# Shaping a nanobody against a ribosomal subunit interface protein

A tyrosine projects from a strand of the target, a bacterial ribosomal subunit interface protein, and the starting nanobody gathers around it. Every structure and binding verdict here comes from computation, not experiment.

Target sequence: MKIVYYLKNLKNLPQGVVDFIKRKSKKLEKIEEKEGEGILEIELRKDKETKEKSGIYKVKVIFDTPKRTANIIWGFGKNFYQAINDAFKKLYRSLRR

Starting nanobody: QVQLVESGGGLVQAGDSLRLSCAASGRTSSIDVMAWFRQAPGKEREFVAAIIWRARSTYYADSVRGRFTISKDNAKNTVNLRMNSLKSEDTAIYYCAADDRDVVILLSDPSSYNYWGQGTQVTVSS

In silico complex, binder last:
């Protein structure tokens, strides 16, 4: 499985965030066994429109295989870990259906 | 090996449109990502746009969003960059880049790409 990152309004991709995404994506490997090699697209952004210090962290997730049409999933949170959790929870729910 | 050849550069006036093409040849069946970068004199190479080959998802630098469109040609191993509403700040050498092997790719980082074209010059005059 290839993981592709895009950063918006961020200078760097922290290794801890990468490691967390890799752990969250592990269950996708079972889908790849059935559907072929997948591509996981991750966009990490912090919304500039939020002026409060808490901010809104957003993570876009797209999982594509040769056998399915990818849906765009957005996760949100007060930090990237919460946003990633939200995105992957929604992704796995969508893949069961 | 993959070879990339850019074309379509030239001299245009501010407000004009221009279309760049990047033709890929060689072992192209494994290409996952293609991107455009640009480099102005005295500046570092900067990300312009990328397309995920299979999913056709597109990504743009903020400086070009809404003006530039990246697309792929279904009949060919070719990626296009349509550039509208050109500004003098768009003056640069435009490079096509591709990646075919990495497990982890940061789209905006030139070091993520292992194949590069020789570039095509775009000059925007007032």
């Amino acid at each position: 499985m290839k993981i592709v990152y895009y950063l918006k309004n961020l200078k760097n991709l922290p290794q801890g965030v990468v490691d967390f995404i890799k752990r969250k994506s592990k269950k996708l490997e079972k889908i790849e066994e059935k559907e072929g090699e997948g591509i996981l697209e991750i966009e990490l952004r912090k919304d500039k429109e939020t002026k409060e210090k808490s901010g809104i962290y957003k993570v876009k997730v797209i999982f594509d295989t040769p056998k399915r049409t990818a849906n765009i999933i957005w996760g949100f949170g007060k930090n990237f870990y919460q946003a990633i959790n939200d995105a992957f929870k929604k992704l796995y729910r969508s893949l069961r259906r | 090996q993959v070879q990339l050849v850019e074309s379509g550069g030239g001299l245009v006036q501010a407000g004009d449109s221009l279309r760049l093409s990047c033709a890929a040849s060689g072992r192209t069946s494994s290409i996952d990502v293609m991107a455009w970068f640009r480099q102005a004199p005295g500046k570092e190479r900067e990300f312009v746009a990328a397309i995920i080959w299979r999913a056709r998802s597109t990504y743009y630098a903020d400086s070009v969003r809404g003006r530039f469109t990246i697309s792929k040609d279904n009949a060919k191993n070719t990626v296009n960059l349509r550039m509208n509403s050109l500004k003098s700040e768009d003056t640069a050498i435009y490079y096509c880049a591709a990646d075919d092997r990495d497990v982890v790719i940061l789209l905006s980082d030139p070091s993520s790409y292992n194949y590069w074209g020789q570039g095509t010059q775009v000059t925007v005059s007032s």

Numbering is sequential along each chain, and mutations are always in the binder. Its CDR3 loop pairs backbone to backbone with target I3 and Y5, while CDR2 meets target I39, E41 and D64. Binder F47, Y59 and L107 surround the tyrosine, target Y6. Each candidate is built from and compared with the reference, the best design so far.

## A55E, Y59R and D99K

Binder A55 grazes target E41 and D64, binder Y59 lies against target Y6 and hydrogen-bonds to E41, and binder D99 forms a salt bridge with target K2. What follows when all three change charge?

Result: The candidate is a far poorer predicted binder. No reliable pose emerges, so contacts cannot explain why.

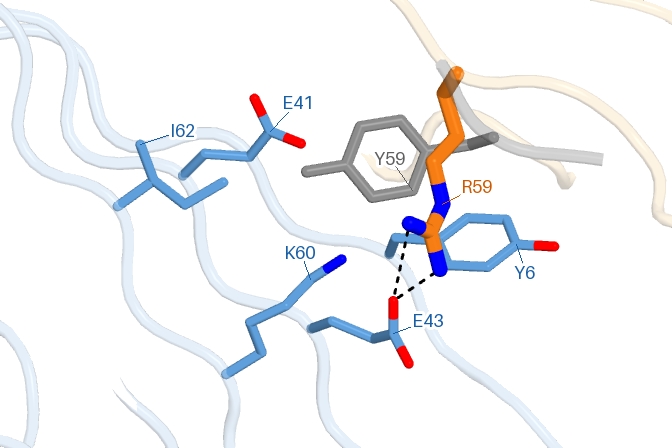
Y59R, with the old side chain gray, the new one orange, and target residues including Y6 and E41 blue. Here and below, any dashes link polar atoms that lie close in one sampled model; some don't hold up in repeat predictions, and the text doesn't count them.

## S57A and D99N

Binder S57 hydrogen-bonds to target E41, and binder D99 pairs with target K2. What happens without the hydroxyl and the charge?

Result: The pair is expected to hurt. Both positions keep only faint contact, and binder R54 loses its salt bridge to target D64. These lost polar links are a likely cause.

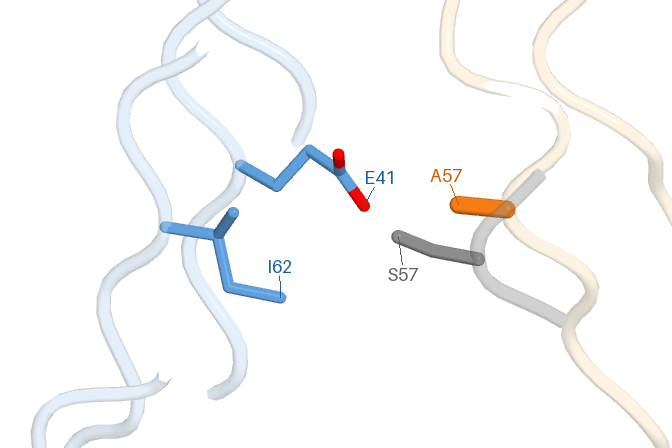
S57A beside target E41 and I62.

## A55T and D99N

Binder A55 scarcely reaches target E41 and D64. How does threonine fare there, while binder D99 gives up its charge opposite target K2?

Result: This is a better predicted binder and becomes the reference. Binder T55 hydrogen-bonds to target E41 and rests against D64, whose backbone now bonds to binder R54. Since binder N99 has no lasting contact, threonine's hydroxyl and methyl are the likelier source of the gain, though untested alone.

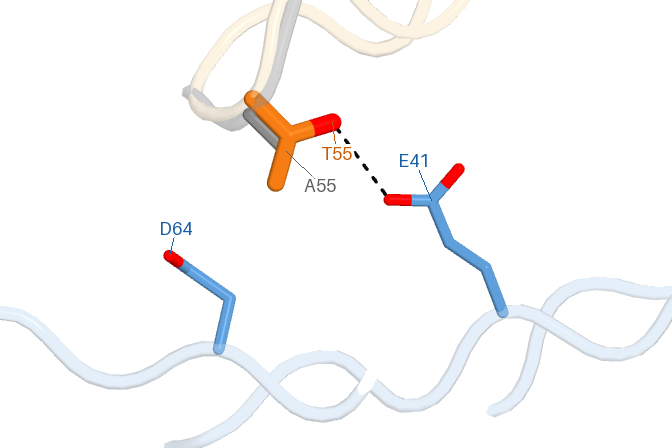
A55T beside target E41 and D64.

## Y59H, D102H and V104Y

Binder Y59 spans target Y6 and E41, binder D102 brushes target K2, and binder V104 rests on target Y5. How do these three ring-bearing replacements compare?

Result: They are predicted to impair binding. Binder Y104 adds contact with target I3 and K22, but binder H59 loses the hydrogen bond to target E41, perhaps because histidine is too short.

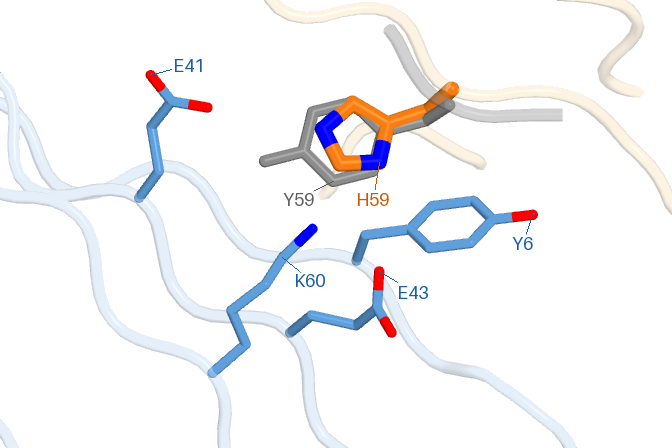
Y59H with target Y6, E41, E43 and K60.

## R54K, T55S and L106V

Binder R54 bonds to the backbone of target E37 and D64 and pairs with the latter's charge. Binder T55 meets target E41 and D64, and binder L106 covers target Y5 and L7. What do conservative replacements do?

Result: A poorer predicted binder emerges. Binder K54 is left with glancing contacts, S55 retains only target E41, and V106 only target L7. Lysine probably cannot reproduce the bonding of arginine's broad guanidinium group, although reduced packing may also matter.

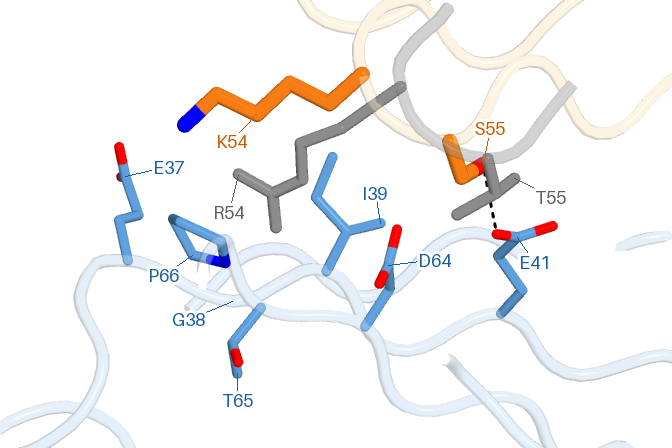
R54K and T55S near target E37, I39, E41 and D64.

## S57K and L107I

Binder S57 hydrogen-bonds to target E41, while binder L107 sits against target V4 and Y6. What comes of a lysine and a differently branched side chain?

Result: The mutations are expected to hurt badly. Binder I107 keeps leucine's contacts, but binder K57 touches target E41 without bonding, and binder I52 loses contact with that glutamate. Lysine may crowd the spot despite its complementary charge.

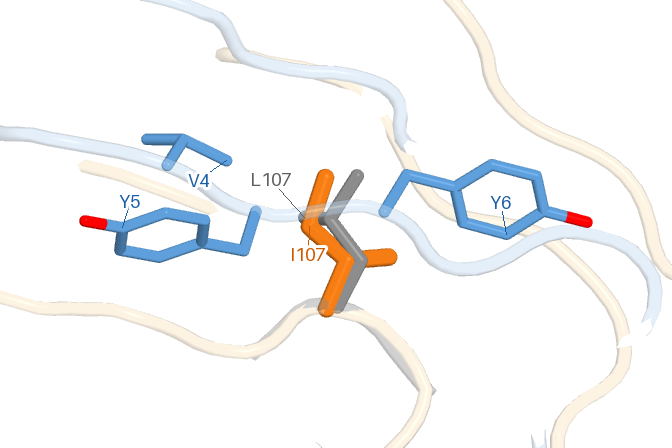
L107I against target V4, Y5 and Y6.

## V103A, V104A and L106I

Binder V103 pairs with the backbone of target I3, while binder V104 and L106 lean on target Y5. Does trimming and reshaping them matter?

Result: Predicted binding is essentially unchanged, and the reference stays. The backbone bond at binder position 103 disappears, but A104 gains target I3 and I106 reaches target L13. Gains and losses may cancel.

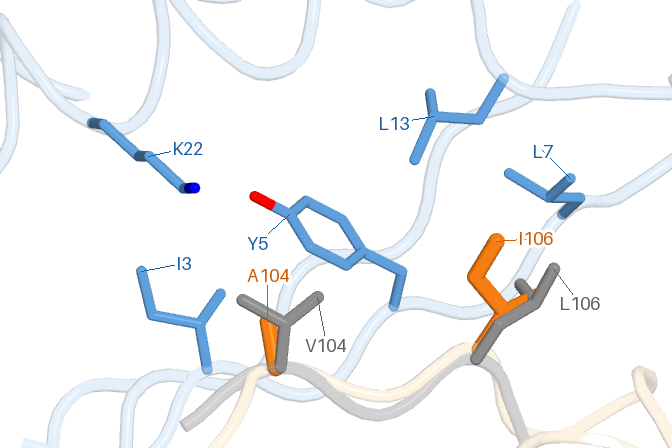
L106I and V104A near target I3, Y5, L7 and L13.

## Y59M, I105T and L107M

Binder Y59 and L107 flank target Y6, while binder I105 touches target V4 and bonds to the backbone of I3 and Y5. How do flexible methionines and a polar threonine perform?

Result: They are predicted to impair binding severely. Backbone pairing with target I3 vanishes, binder M59 cannot replace the bond to target E41, and binder M107 leaves target Y6. The paired strands have plausibly loosened, though no single mutation can be blamed.

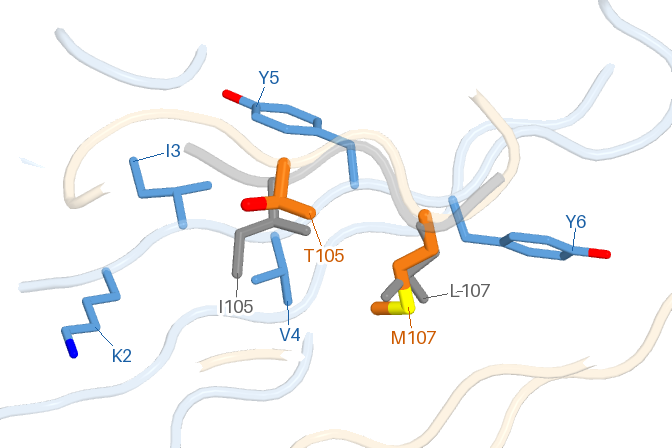
I105T and L107M along target K2 through Y6.

## Y59D and V104A

Binder Y59 contacts target Y6 and E41, and binder V104 contacts target Y5. What if both shrink and position 59 turns acidic?

Result: The candidate is a much poorer predicted binder. Binder D59 gains a salt bridge to target K8 but lacks the bond to E41, and binder F47 and Y60 lose target Y6. The tyrosine ring may help organize this whole cluster.

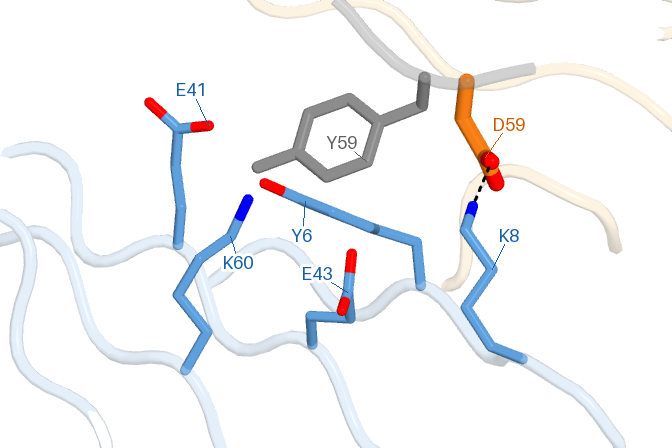
Y59D near target Y6, K8 and E41.

## V104F and L106W

Binder V104 rests on target Y5, and binder L106 on target Y5 and L7. What do large aromatics change?

Result: The pair is expected neither to help nor to hurt, and is not kept. Binder F104 extends to target I3 and K22, and binder W106 to target L13 and V18. Extra coverage here apparently adds little.

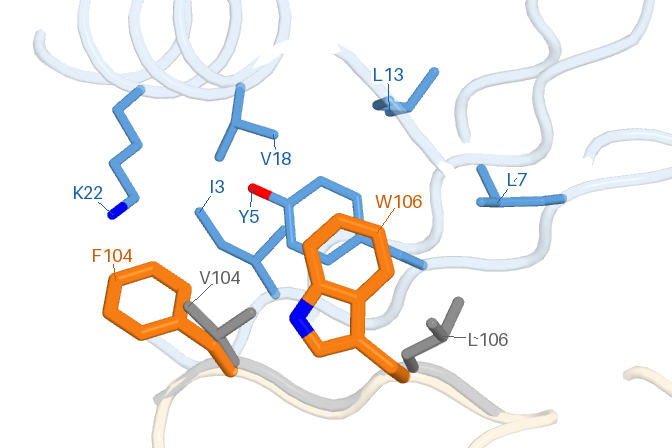
L106W and V104F near target Y5, L13, V18 and K22.

## I52V and I105P

Binder I52 nestles among target V4, I39 and E41, while binder I105 pairs with the backbone of target I3 and Y5. How do valine and proline compare?

Result: This combination is predicted to impair binding. Binder V52 touches only target E41, and backbone pairing with target I3 is lost. Proline has no backbone NH to donate, which probably compounds the thinner packing.

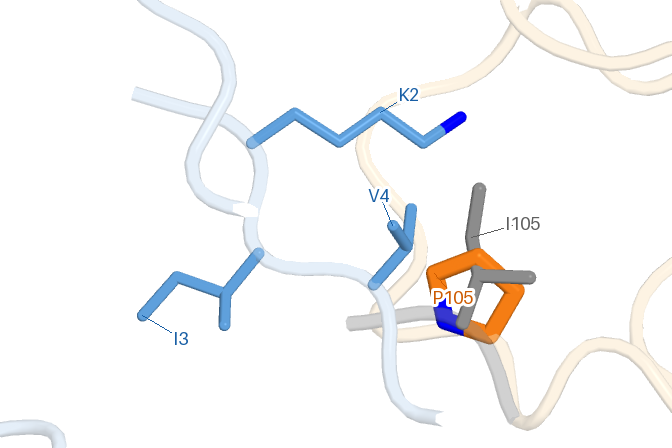
I105P beside target K2, I3 and V4.

## D102W and V103Q

Binder D102 skims target K2, and binder V103 bonds to target I3 through its backbone. What effect do larger side chains have?

Result: Predicted binding holds about level, so the reference stands. Binder W102 still only grazes target K2, and binder Q103 keeps the backbone bond, suggesting that these side chains matter little.

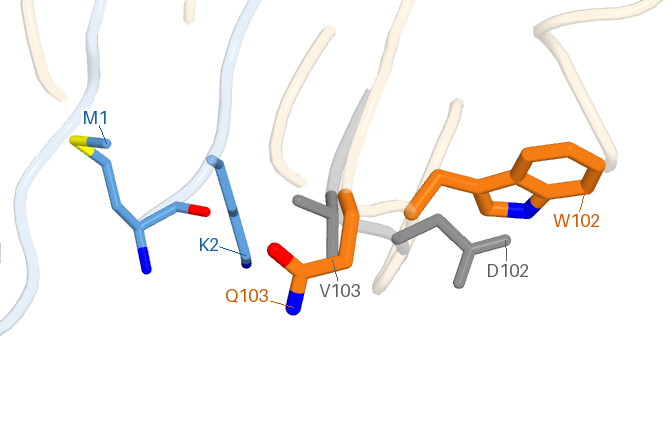
V103Q and D102W near target M1 and K2.

## T55Y, N99Q and V104Y

Binder T55 hydrogen-bonds to target E41, binder N99 has no stable partner, and binder V104 touches target Y5. What happens when each grows?

Result: The set is expected to hurt. Binder Y55 spreads over target I39, D64 and T65 but drops the bond to E41, while binder R54 loses its bond to the target D64 backbone. Binder Q99 stays unengaged and Y104 adds packing, so bulk at position 55 is the likelier problem.

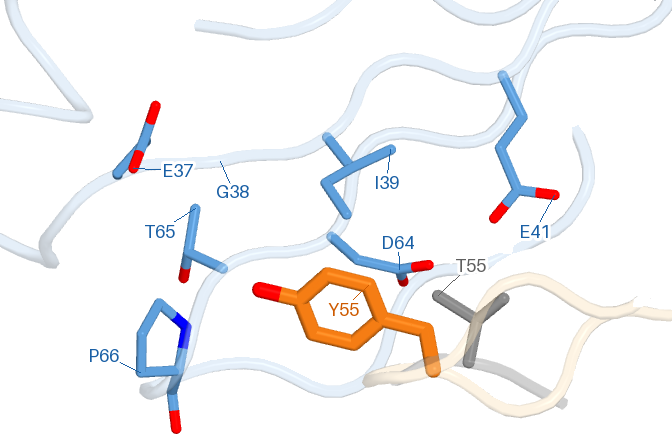
T55Y near target I39, E41, D64 and T65.

## D32Y and V104E

In CDR1, binder D32 forms a salt bridge with target K2, while binder V104 lies on target Y5. What follows from removing one acid and adding another?

Result: The pair is predicted to improve binding and joins the reference. Binder Y32 lies against target K2 and V4, and binder E104 forms a salt bridge with K22 on the target helix. The ring's packing, the new charge pair or both may be responsible.

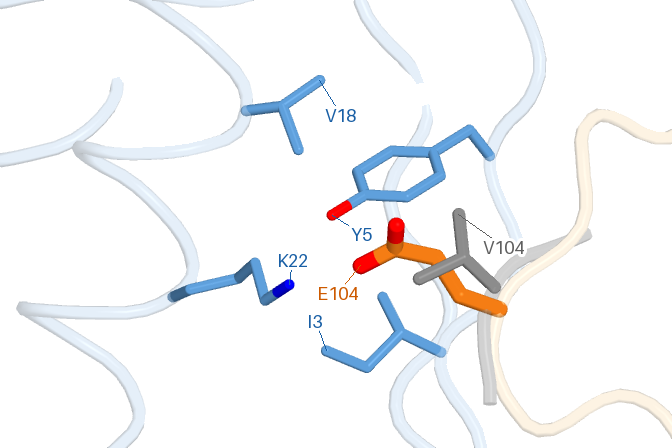
V104E with target I3, Y5, V18 and K22.

## I52A, V103M and E104I

Binder I52 contacts target V4, I39 and E41, binder V103 bonds to target I3, and binder E104 pairs with target K22. How do these nonpolar replacements fare?

Result: They make a far poorer predicted binder. Binder A52 and M103 hardly reach the target, and I104 keeps packing but has no salt bridge. A cavity at position 52 probably adds to the cost of the lost bonds.

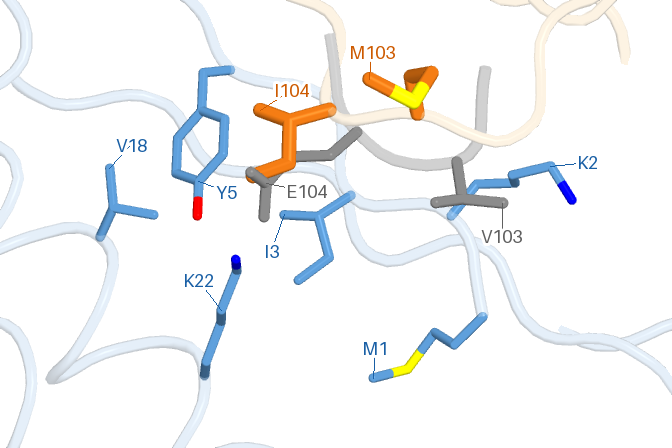
E104I and V103M near target K2, I3, Y5 and K22.

## Y59K and I105W

Binder Y59 links target Y6 and E41, and binder I105 sits on target V4. What do lysine and tryptophan bring?

Result: Together they are expected to hurt greatly. Binder K59 trades the bond to target E41 for a salt bridge to target E43, but approaches the positive target K60. Binder W105 preserves the backbone pairing. The lost bond, repulsion or tryptophan's bulk could each contribute.

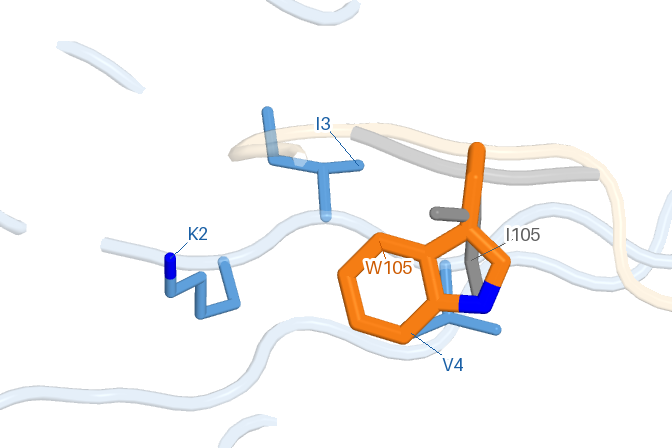
I105W beside target K2, I3 and V4.

## R101S, D102K and S108Q

Binder R101 and S108 make no sustained target contact, and binder D102 only brushes target K2. What does changing them do?

Result: The candidate is a better predicted binder and becomes the reference. Binder Q108 settles against target Y6 and L7, hydrogen-bonding to the latter's backbone, while binder S101 and K102 have no steady partners. Glutamine's longer reach is a plausible cause, though the mutations were not separated.

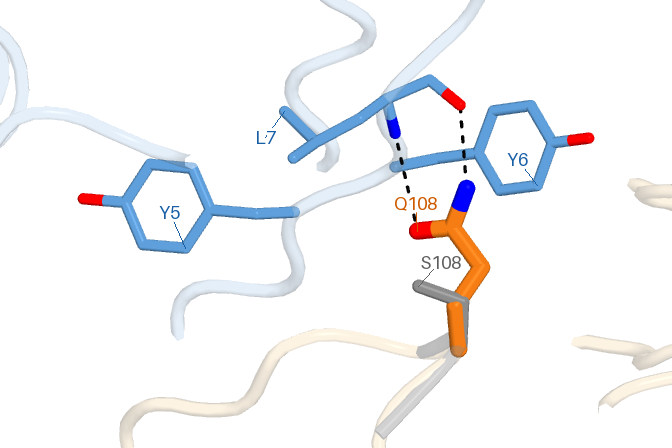
S108Q beside target Y5, Y6 and L7.

## The resulting nanobody

The best design overall carries D32Y, A55T, D99N, R101S, D102K, V104E and S108Q. It is a far better predicted binder than the start, with a confidently modelled interface.

Final sequence: QVQLVESGGGLVQAGDSLRLSCAASGRTSSIYVMAWFRQAPGKEREFVAAIIWRTRSTYYADSVRGRFTISKDNAKNTVNLRMNSLKSEDTAIYYCAANDSKVEILLQDPSSYNYWGQGTQVTVSS

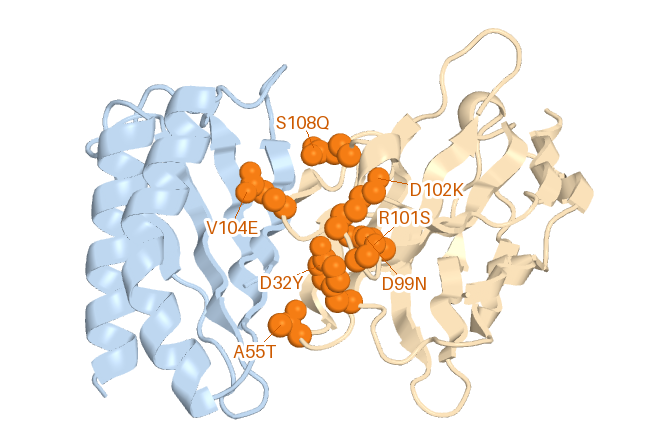
The whole final complex, with the target pale blue, the binder pale orange and side chains that differ from the start as orange spheres.

## What this target wants from a binder

The predictions favor a CDR3 whose backbone pairs with target I3 and Y5, with aliphatic binder I105 and L107 covering target V4 and Y6. In CDR2, they favor a full-sized hydrophobic residue at 52, arginine at 54 for target D64, and small hydroxyl side chains at 55 and 57 for target E41. Binder Y59 serves both target Y6 and E41, and every candidate replacing it fares worse, although always alongside other mutations.

At the edges, predicted gains accompany an aromatic at binder position 32, an acid at 104 facing target K22, and an amide at 108 reaching the target backbone. Binder positions 102, 103, 104 and 106 tolerate some variety, but added bulk alone brings no evident benefit. The predictions argue against breaking the strand pairing, hollowing out position 52, crowding target E41, or giving up binder Y59 for a salt bridge.